An asparagine on a loop leading into a short β-strand sat in the middle of this site, with leucine and isoleucine side chains on one flank and an acidic helix on the other. The target was a Mesomycoplasma protein containing a ribosome maturation factor RimP N-terminal domain, and the binder was a nanobody.

Target sequence: MDLIEQLKNEFKQILSINFVQENGLNYLRIVTDYRSLKEVEKISIEISDFIDKIETNEKNFILEVLSRGQEFQND

Starting nanobody: QLQLVESGGGLVQAGGSLRLSCTASGSNYSMGWFRQGPGKEREFVAVIFPGDDNTYYVDSVKGRFTISRDNAKNTLYLQMNSLKSEDTAVYYCAAGRGGKHVIFLYWGKGTRVTVSS

Predicted starting complex, target first:
């Protein structure tokens, strides 16, 4: 099971997840359903720790965890 | 709570040099540099990956900027040479965790670099 599938299975808050190459650097870009920086920081740590625990061939990428959009949306 | 303090920004003429520094209040983290120009999104500048010490740079700064780290001082550096007006931005130090990856969780307040022609 690849890294993206394992992350989707573990973290239901993920709305999208993709590897993106920009200027020779590989990003794992994750958009989450969270609205605040504190919530995003917390799940970022959880995702980072999960990646370090599992077996994967993916390395040397920047993990980028984002909120879905504008903070303080009416939800 | 990790604290990051940038310094070394300023006003410099095109073709000049600056060295940015970022001092962290702790150890055992991955570090890198980002920047945000006027009216632009924050963009990656440079990173040192843990483990194999590989460095990566955005294409527009390759050959001009050098990222380095002094682990004894918990300090990340960005040597910026041959500066161009396009390098005008607020430069942010970023730090975080990782083994197989880098996640940037903590950000400095930034240091302004203005390159005049």
């Amino acid at each position: 099971m690849d890294l993206i599938e394992q992350l989707k299975n573990e973290f239901k808050q993920i709305l999208s997840i993709n590897f993106v190459q920009e200027n020779g650097l590989n990003y794992l870009r994750i958009v989450t359903d969270y609205r605040s920086l504190k919530e995003v920081e917390k799940i970022s740590i959880e995702i980072s720790d999960f990646i370090d625990k599992i077996e994967t061939n993916e390395k040397n990428f920047i993990l980028e965890v984002l909120s879905r959009g504008q903070e303080f949306q009416n939800d | 709570q990790l604290q990051l303090v940038e310094s070394g920004g300023g006003l410099v003429q095109a073709g000049g040099s600056l060295r940015l520094s970022c001092t962290a209040s702790g150890s055992n983290y991955s570090m890198g540099w980002f920047r945000q120009g006027p009216g632009k999104e924050r963009e990656f500048v440079a990173v040192i990956f843990p483990g194999d010490d590989n460095t990566y740079y955005v294409d527009s700064v390759k050959g001009r900027f050098t990222i380095s780290r002094d682990n004894a001082k918990n300090t990340l550096y960005l040597q910026m040479n041959s500066l161009k007006s396009e390098d005008t931005a607020v430069y942010y130090c970023a730090a975080g965790r990782g083994g197989k990856h880098v996640i940037f969780l903590y950000w400095g307040k930034g240091t302004r670099v203005t390159v005049s022609s």

All structures and outcomes here were computed, with no affinity measurement behind them. Numbering runs sequentially along each chain, not by an antibody scheme. Each design was compared with the template, meaning the best design up to that point.

## Design 1: Lys100→Ala

Lys100→Ala, in CDR3, gave a predicted loss. The lysine had hydrogen-bonded to the backbone of target Ile51 and Ile54, rested against Thr56 and Lys59, and paired its backbone with Asn60. The variant could not be placed reliably, but alanine presumably lacked the reach for those side-chain contacts.

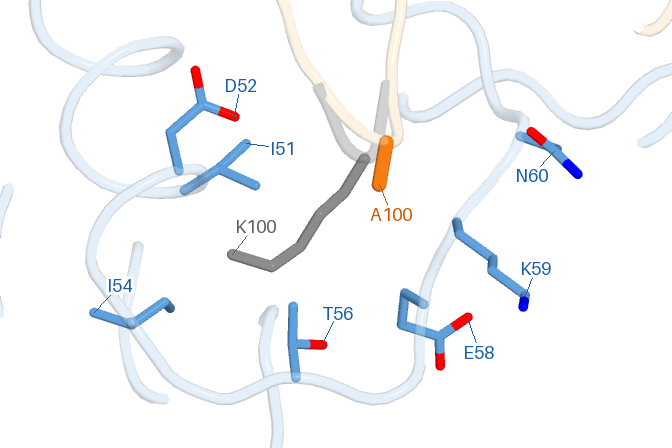
Lys100→Ala near target Ile51, Ile54, Thr56 and Lys59, with the old side chain gray, the new one orange and target residues blue. Each close-up shows one of several predicted models, with close polar atoms joined by dashes; the discussion ignores those that don't recur across predictions.

## Design 2: Val102→Tyr

Val102→Tyr was far inferior by the score. This CDR3 valine had formed backbone hydrogen bonds with target Phe61 and Leu63, as neighbouring β-strands do. No dependable complex emerged, and a ring may have fitted that close pairing poorly.

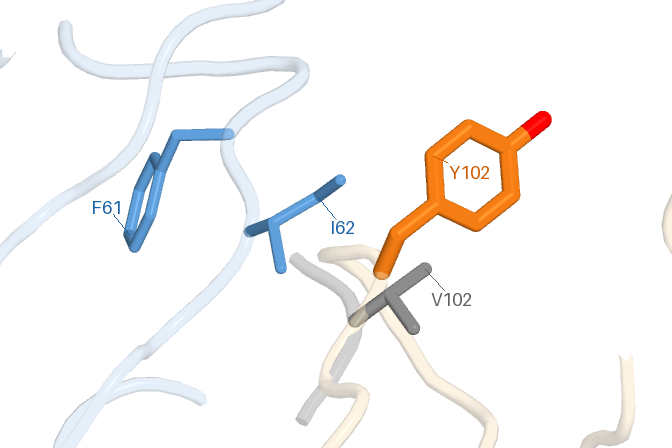
Val102→Tyr beside target Phe61 and Ile62.

## Design 3: Phe49→Tyr

Phe49→Tyr, in CDR2, made the nanobody much less likely to bind, by the model. The phenylalanine had lain against target Leu25, Asn60 and Phe61. The new arrangement was uncertain; perhaps the added hydroxyl found neither room nor a partner.

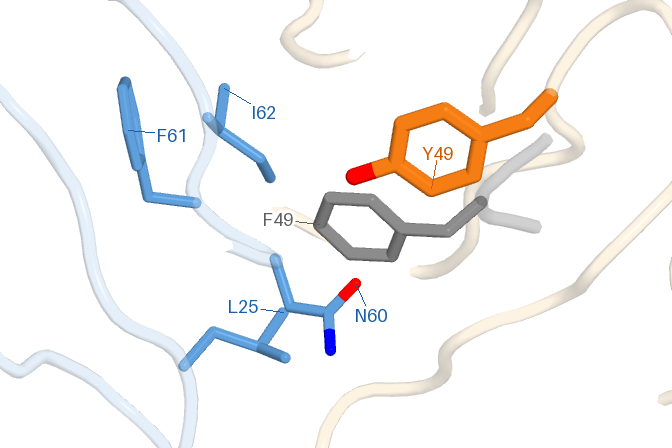
Phe49→Tyr among target Leu25, Asn60, Phe61 and Ile62.

## Design 4: Phe49→Thr

Phe49→Thr brought a large predicted loss. The model settled on no clear binding mode, but a small polar side chain probably could not cover the surface the ring had occupied.

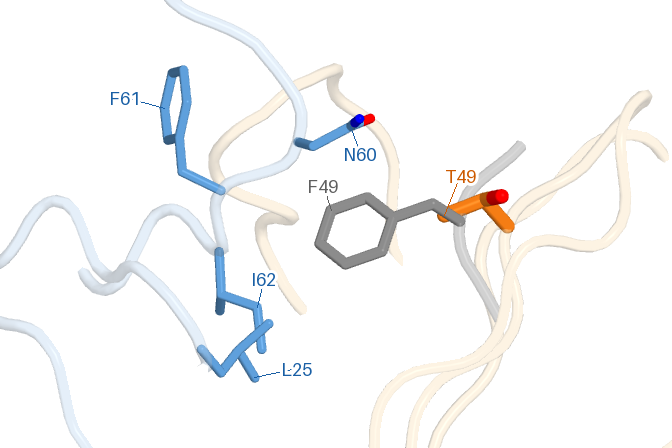
Phe49→Thr laid onto the template's pose, near target Leu25, Asn60 and Phe61.

## Design 5: Ile103→Val

Ile103→Val was far superior by the score and became the template. In CDR3, isoleucine had touched target Ser44 and Leu63, whereas valine touched only Leu63. Binder Arg97 gained contact with target Ile45, while binder Lys100 lost its bond to target Ile54. Removing one carbon may have let the loop settle better against the helix.

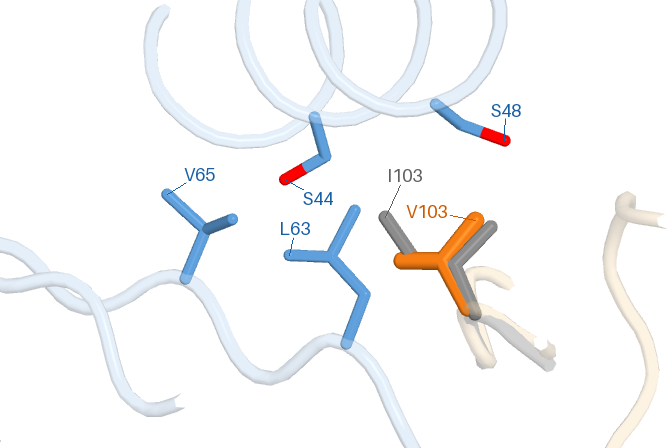
Ile103→Val near target Ser44, Ser48 and Leu63.

## Design 6: Asp52→Asn

Asp52→Asn, in the binder's CDR2, produced a large predicted loss. Aspartate had hydrogen-bonded to target Asn60, which the replacement only grazed. New bonds from binder Tyr56 to target Asn60, and from binder Lys100 to the target backbone, did not compensate. The carboxylate was probably a better partner for the target's amide.

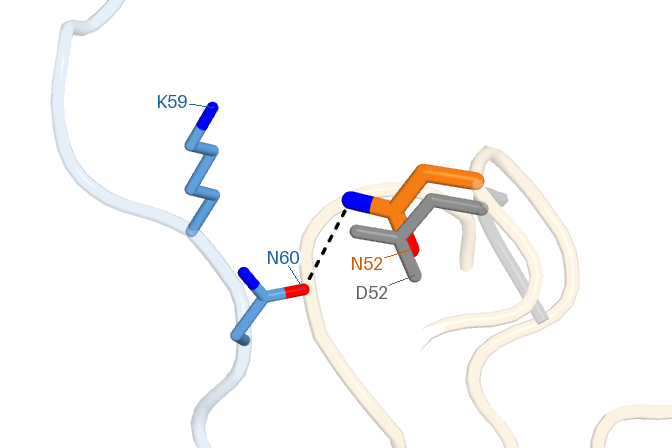
Binder Asp52→Asn beside target Lys59 and Asn60.

## Design 7: Arg97→Ile

With Arg97→Ile, binding was much less likely, by the model. This CDR3 arginine had leaned on target Ile45 and formed a salt bridge with Asp49. The variant's position was unresolved, but losing the charge that matched the acidic helix was a plausible cause.

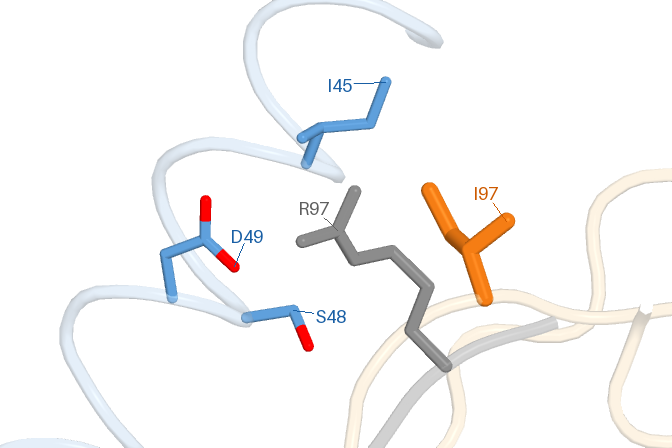
Arg97→Ile facing target Ile45, Ser48 and Asp49.

## Design 8: Lys100→Tyr

Lys100→Tyr gave a predicted gain and was carried forward. Tyrosine gave up the bond that the template's lysine made to the backbone of target Thr56, but kept the Lys59 contact and backbone pairing with Asn60. Binder Asn54 and Tyr56 both gained hydrogen bonds to target Asn60. A neutral ring may have suited the neighbouring target lysine better than another positive charge.

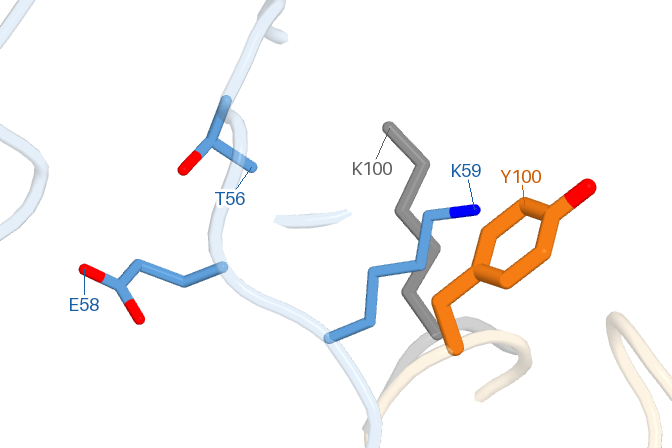
Lys100→Tyr near target Thr56, Glu58 and Lys59.

## Design 9: Phe49→Thr

Phe49→Thr, repeated on the updated template, was far inferior by the score. The ring had still contacted target Leu25, Asn60 and Phe61, and threonine again yielded no trustworthy complex. The retained CDR3 substitutions apparently could not stand in for that packing.

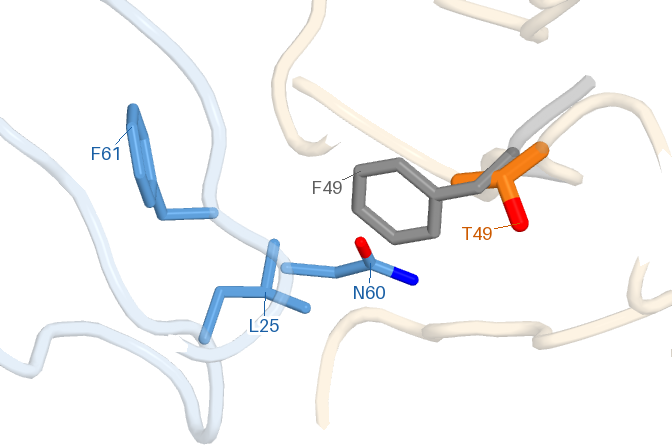
Phe49→Thr beside target Leu25, Asn60 and Phe61.

## Design 10: Val102→Gly

Val102→Gly led to a large predicted loss. Glycine could in principle have kept the backbone bonds to target Phe61 and Leu63, yet no convincing placement was found. Its flexibility may have undermined the extended shape that β-branched valine favors.

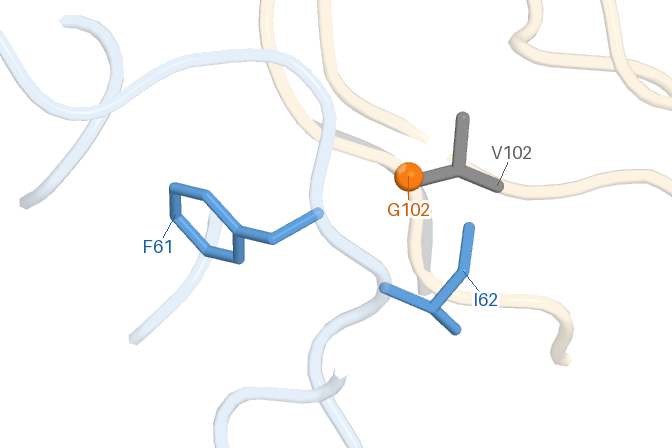
Val102→Gly next to target Phe61 and Ile62.

## Design 11: Gly99→Glu

Gly99→Glu made binding more likely, by the model, and joined the template. Where the CDR3 glycine had only brushed target Asp52, glutamate packed against it and added a hydrogen bond involving the backbone. Binder Tyr56 lost its bond to target Asn60. Two acids made an unexpected pair, but the added contact seemingly outweighed any repulsion.

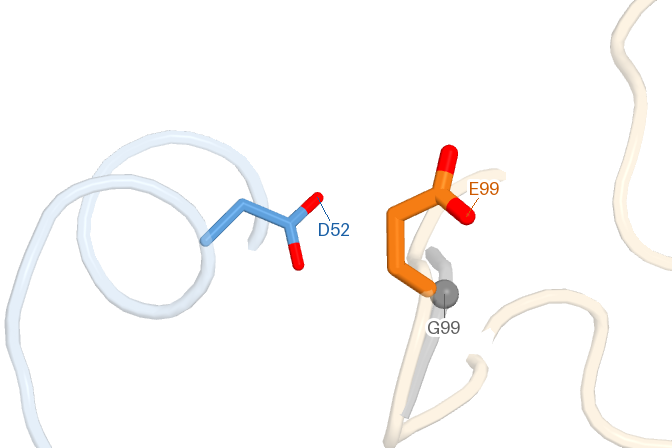
Gly99→Glu beside target Asp52.

## Design 12: Tyr56→Gly

Tyr56→Gly, just past CDR2, was about level by the score, so the template stayed. Tyrosine had covered target Leu25 and Asn60, while glycine scarcely reached Leu25. New hydrogen bonds from binder Asp59 to the backbone of target Asn23 and Gly24 may have offset the missing ring.

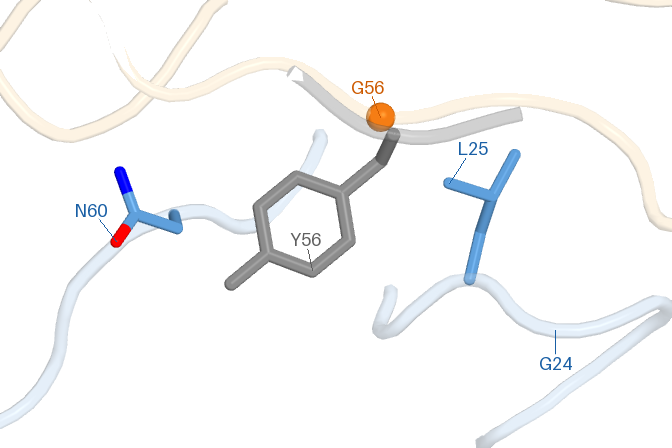
Tyr56→Gly near target Gly24, Leu25 and Asn60.

## Design 13: Tyr100→Asn

Tyr100→Asn was inferior by the score. Asparagine kept the contacts with target Lys59 and Asn60, and binder Val102 picked up target Ile62. However, binder Asp52 and Asn54 lost their bonds to target Asn60, and binder Glu99 brought its charge close to target Asp52. The cost therefore seemed indirect.

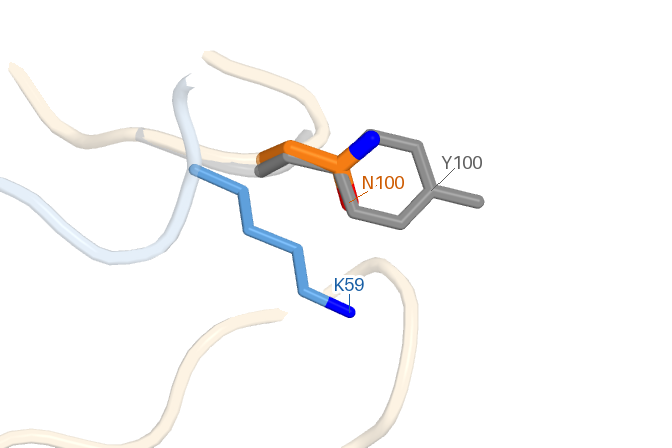
Tyr100→Asn against target Lys59.

## Design 14: Asp52→Val

Binder Asp52→Val resulted in a predicted loss. Valine could not replace the hydrogen bond to target Asn60 and made no lasting contact. Binder Glu99 also traded its packing on target Asp52 for a close approach of like charges. Together these probably outweighed new contacts from binder Val47 and Tyr56 to target Leu25 and Asn60, respectively.

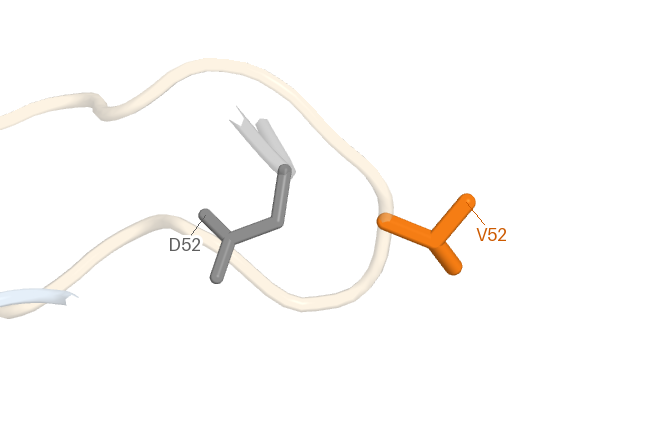
Binder Asp52→Val, with the old binder laid onto the new pose and no target residue close enough to draw.

## Design 15: Tyr56→Phe

Tyr56→Phe left predicted binding essentially unchanged and was not kept. Both rings rested on target Leu25 and Asn60, suggesting that the hydroxyl contributed little in this template.

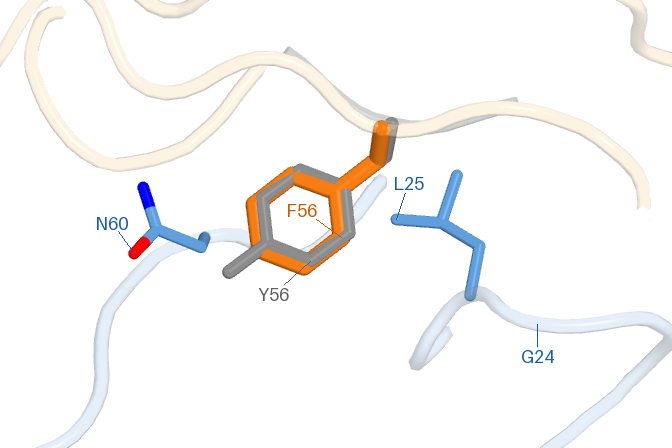
Tyr56→Phe near target Gly24, Leu25 and Asn60.

## Design 16: Val102→Arg

The Val102→Arg variant was much less likely to bind, by the model. Valine's pairing with target Phe61 and Leu63 gave way to an ill-defined complex. Alongside tyrosine and glycine, this suggested a need for a compact, strand-favoring residue.

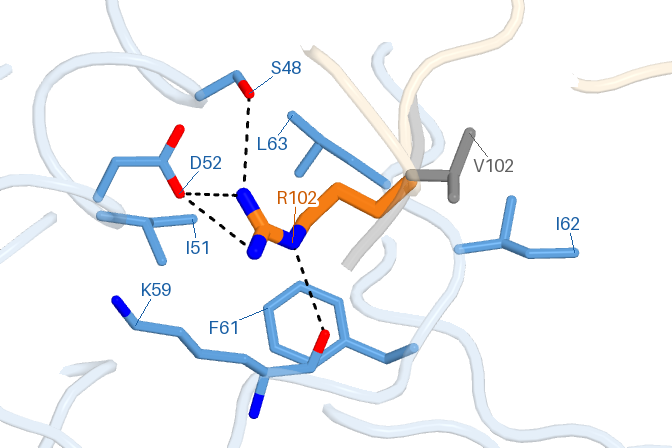
Val102→Arg among target Ser48, Ile51, Asp52, Phe61 and Leu63.

## Design 17: Phe104→Val

Phe104→Val, late in CDR3, registered a predicted loss. The ring had sat on target Ile62, whereas valine held no consistent contact, probably because it was too short.

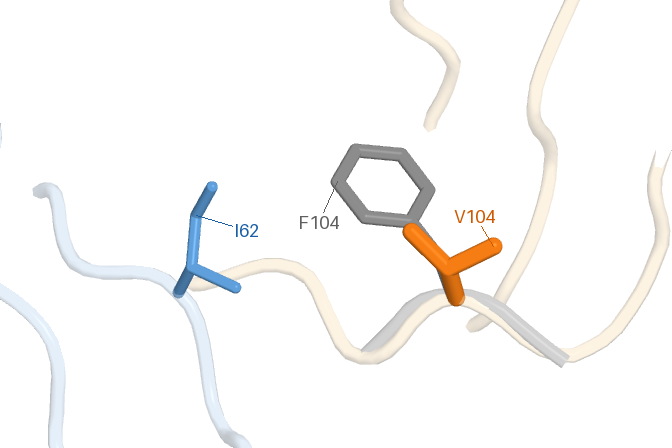
Phe104→Val opposite target Ile62.

## Design 18: Phe104→Trp

Phe104→Trp was inferior by the score. Tryptophan still reached target Ile62, but binder Phe44 lost contact with that residue, and binder Val58 parted from target Asn23. The larger ring may have nudged the framework away.

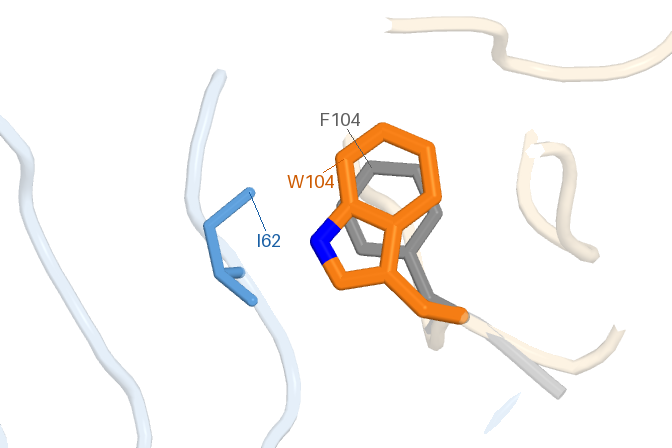
Phe104→Trp against target Ile62.

## The resulting nanobody

The overall best was design 11, carrying Gly99→Glu + Lys100→Tyr + Ile103→Val. It was far superior to the start by the score, and its interface was predicted with confidence.

Final sequence: QLQLVESGGGLVQAGGSLRLSCTASGSNYSMGWFRQGPGKEREFVAVIFPGDDNTYYVDSVKGRFTISRDNAKNTLYLQMNSLKSEDTAVYYCAAGRGEYHVVFLYWGKGTRVTVSS

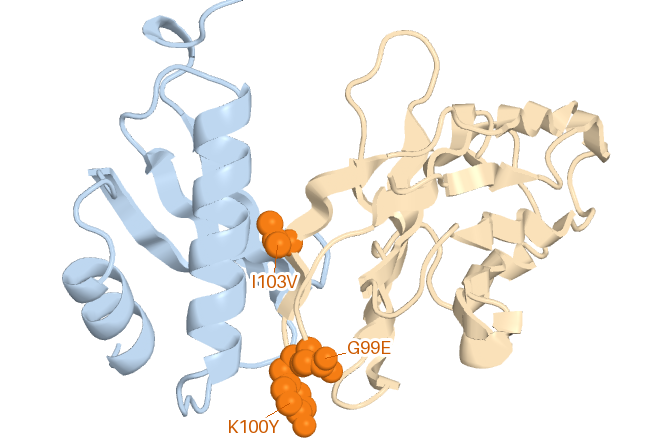
The whole final complex, with the target pale blue, the binder pale orange and the side chains that differ from the start as orange spheres.

## What the predictions favored

The predictions favored a CDR3 that paired its backbone with target Asn60, Phe61 and Leu63. That went with valine at binder position 102, valine over isoleucine at 103, and tyrosine at 100 lying against target Lys59. Along the helix, they favored binder Arg97 opposite target Asp49 and binder Glu99 against target Asp52. Binder His101 bridged helix and strand, though it was never varied.

Elsewhere, the model preferred phenylalanine at binder positions 49 and 104 for packing, and aspartate at 52 to accept a hydrogen bond from target Asn60. Binder position 56 tolerated both phenylalanine and glycine. The changes to avoid, by these predictions, were bulk or glycine at 102, a hydroxyl or small polar residue at 49, a smaller or larger side chain at 104, and removal of the charge at binder position 52 or 97.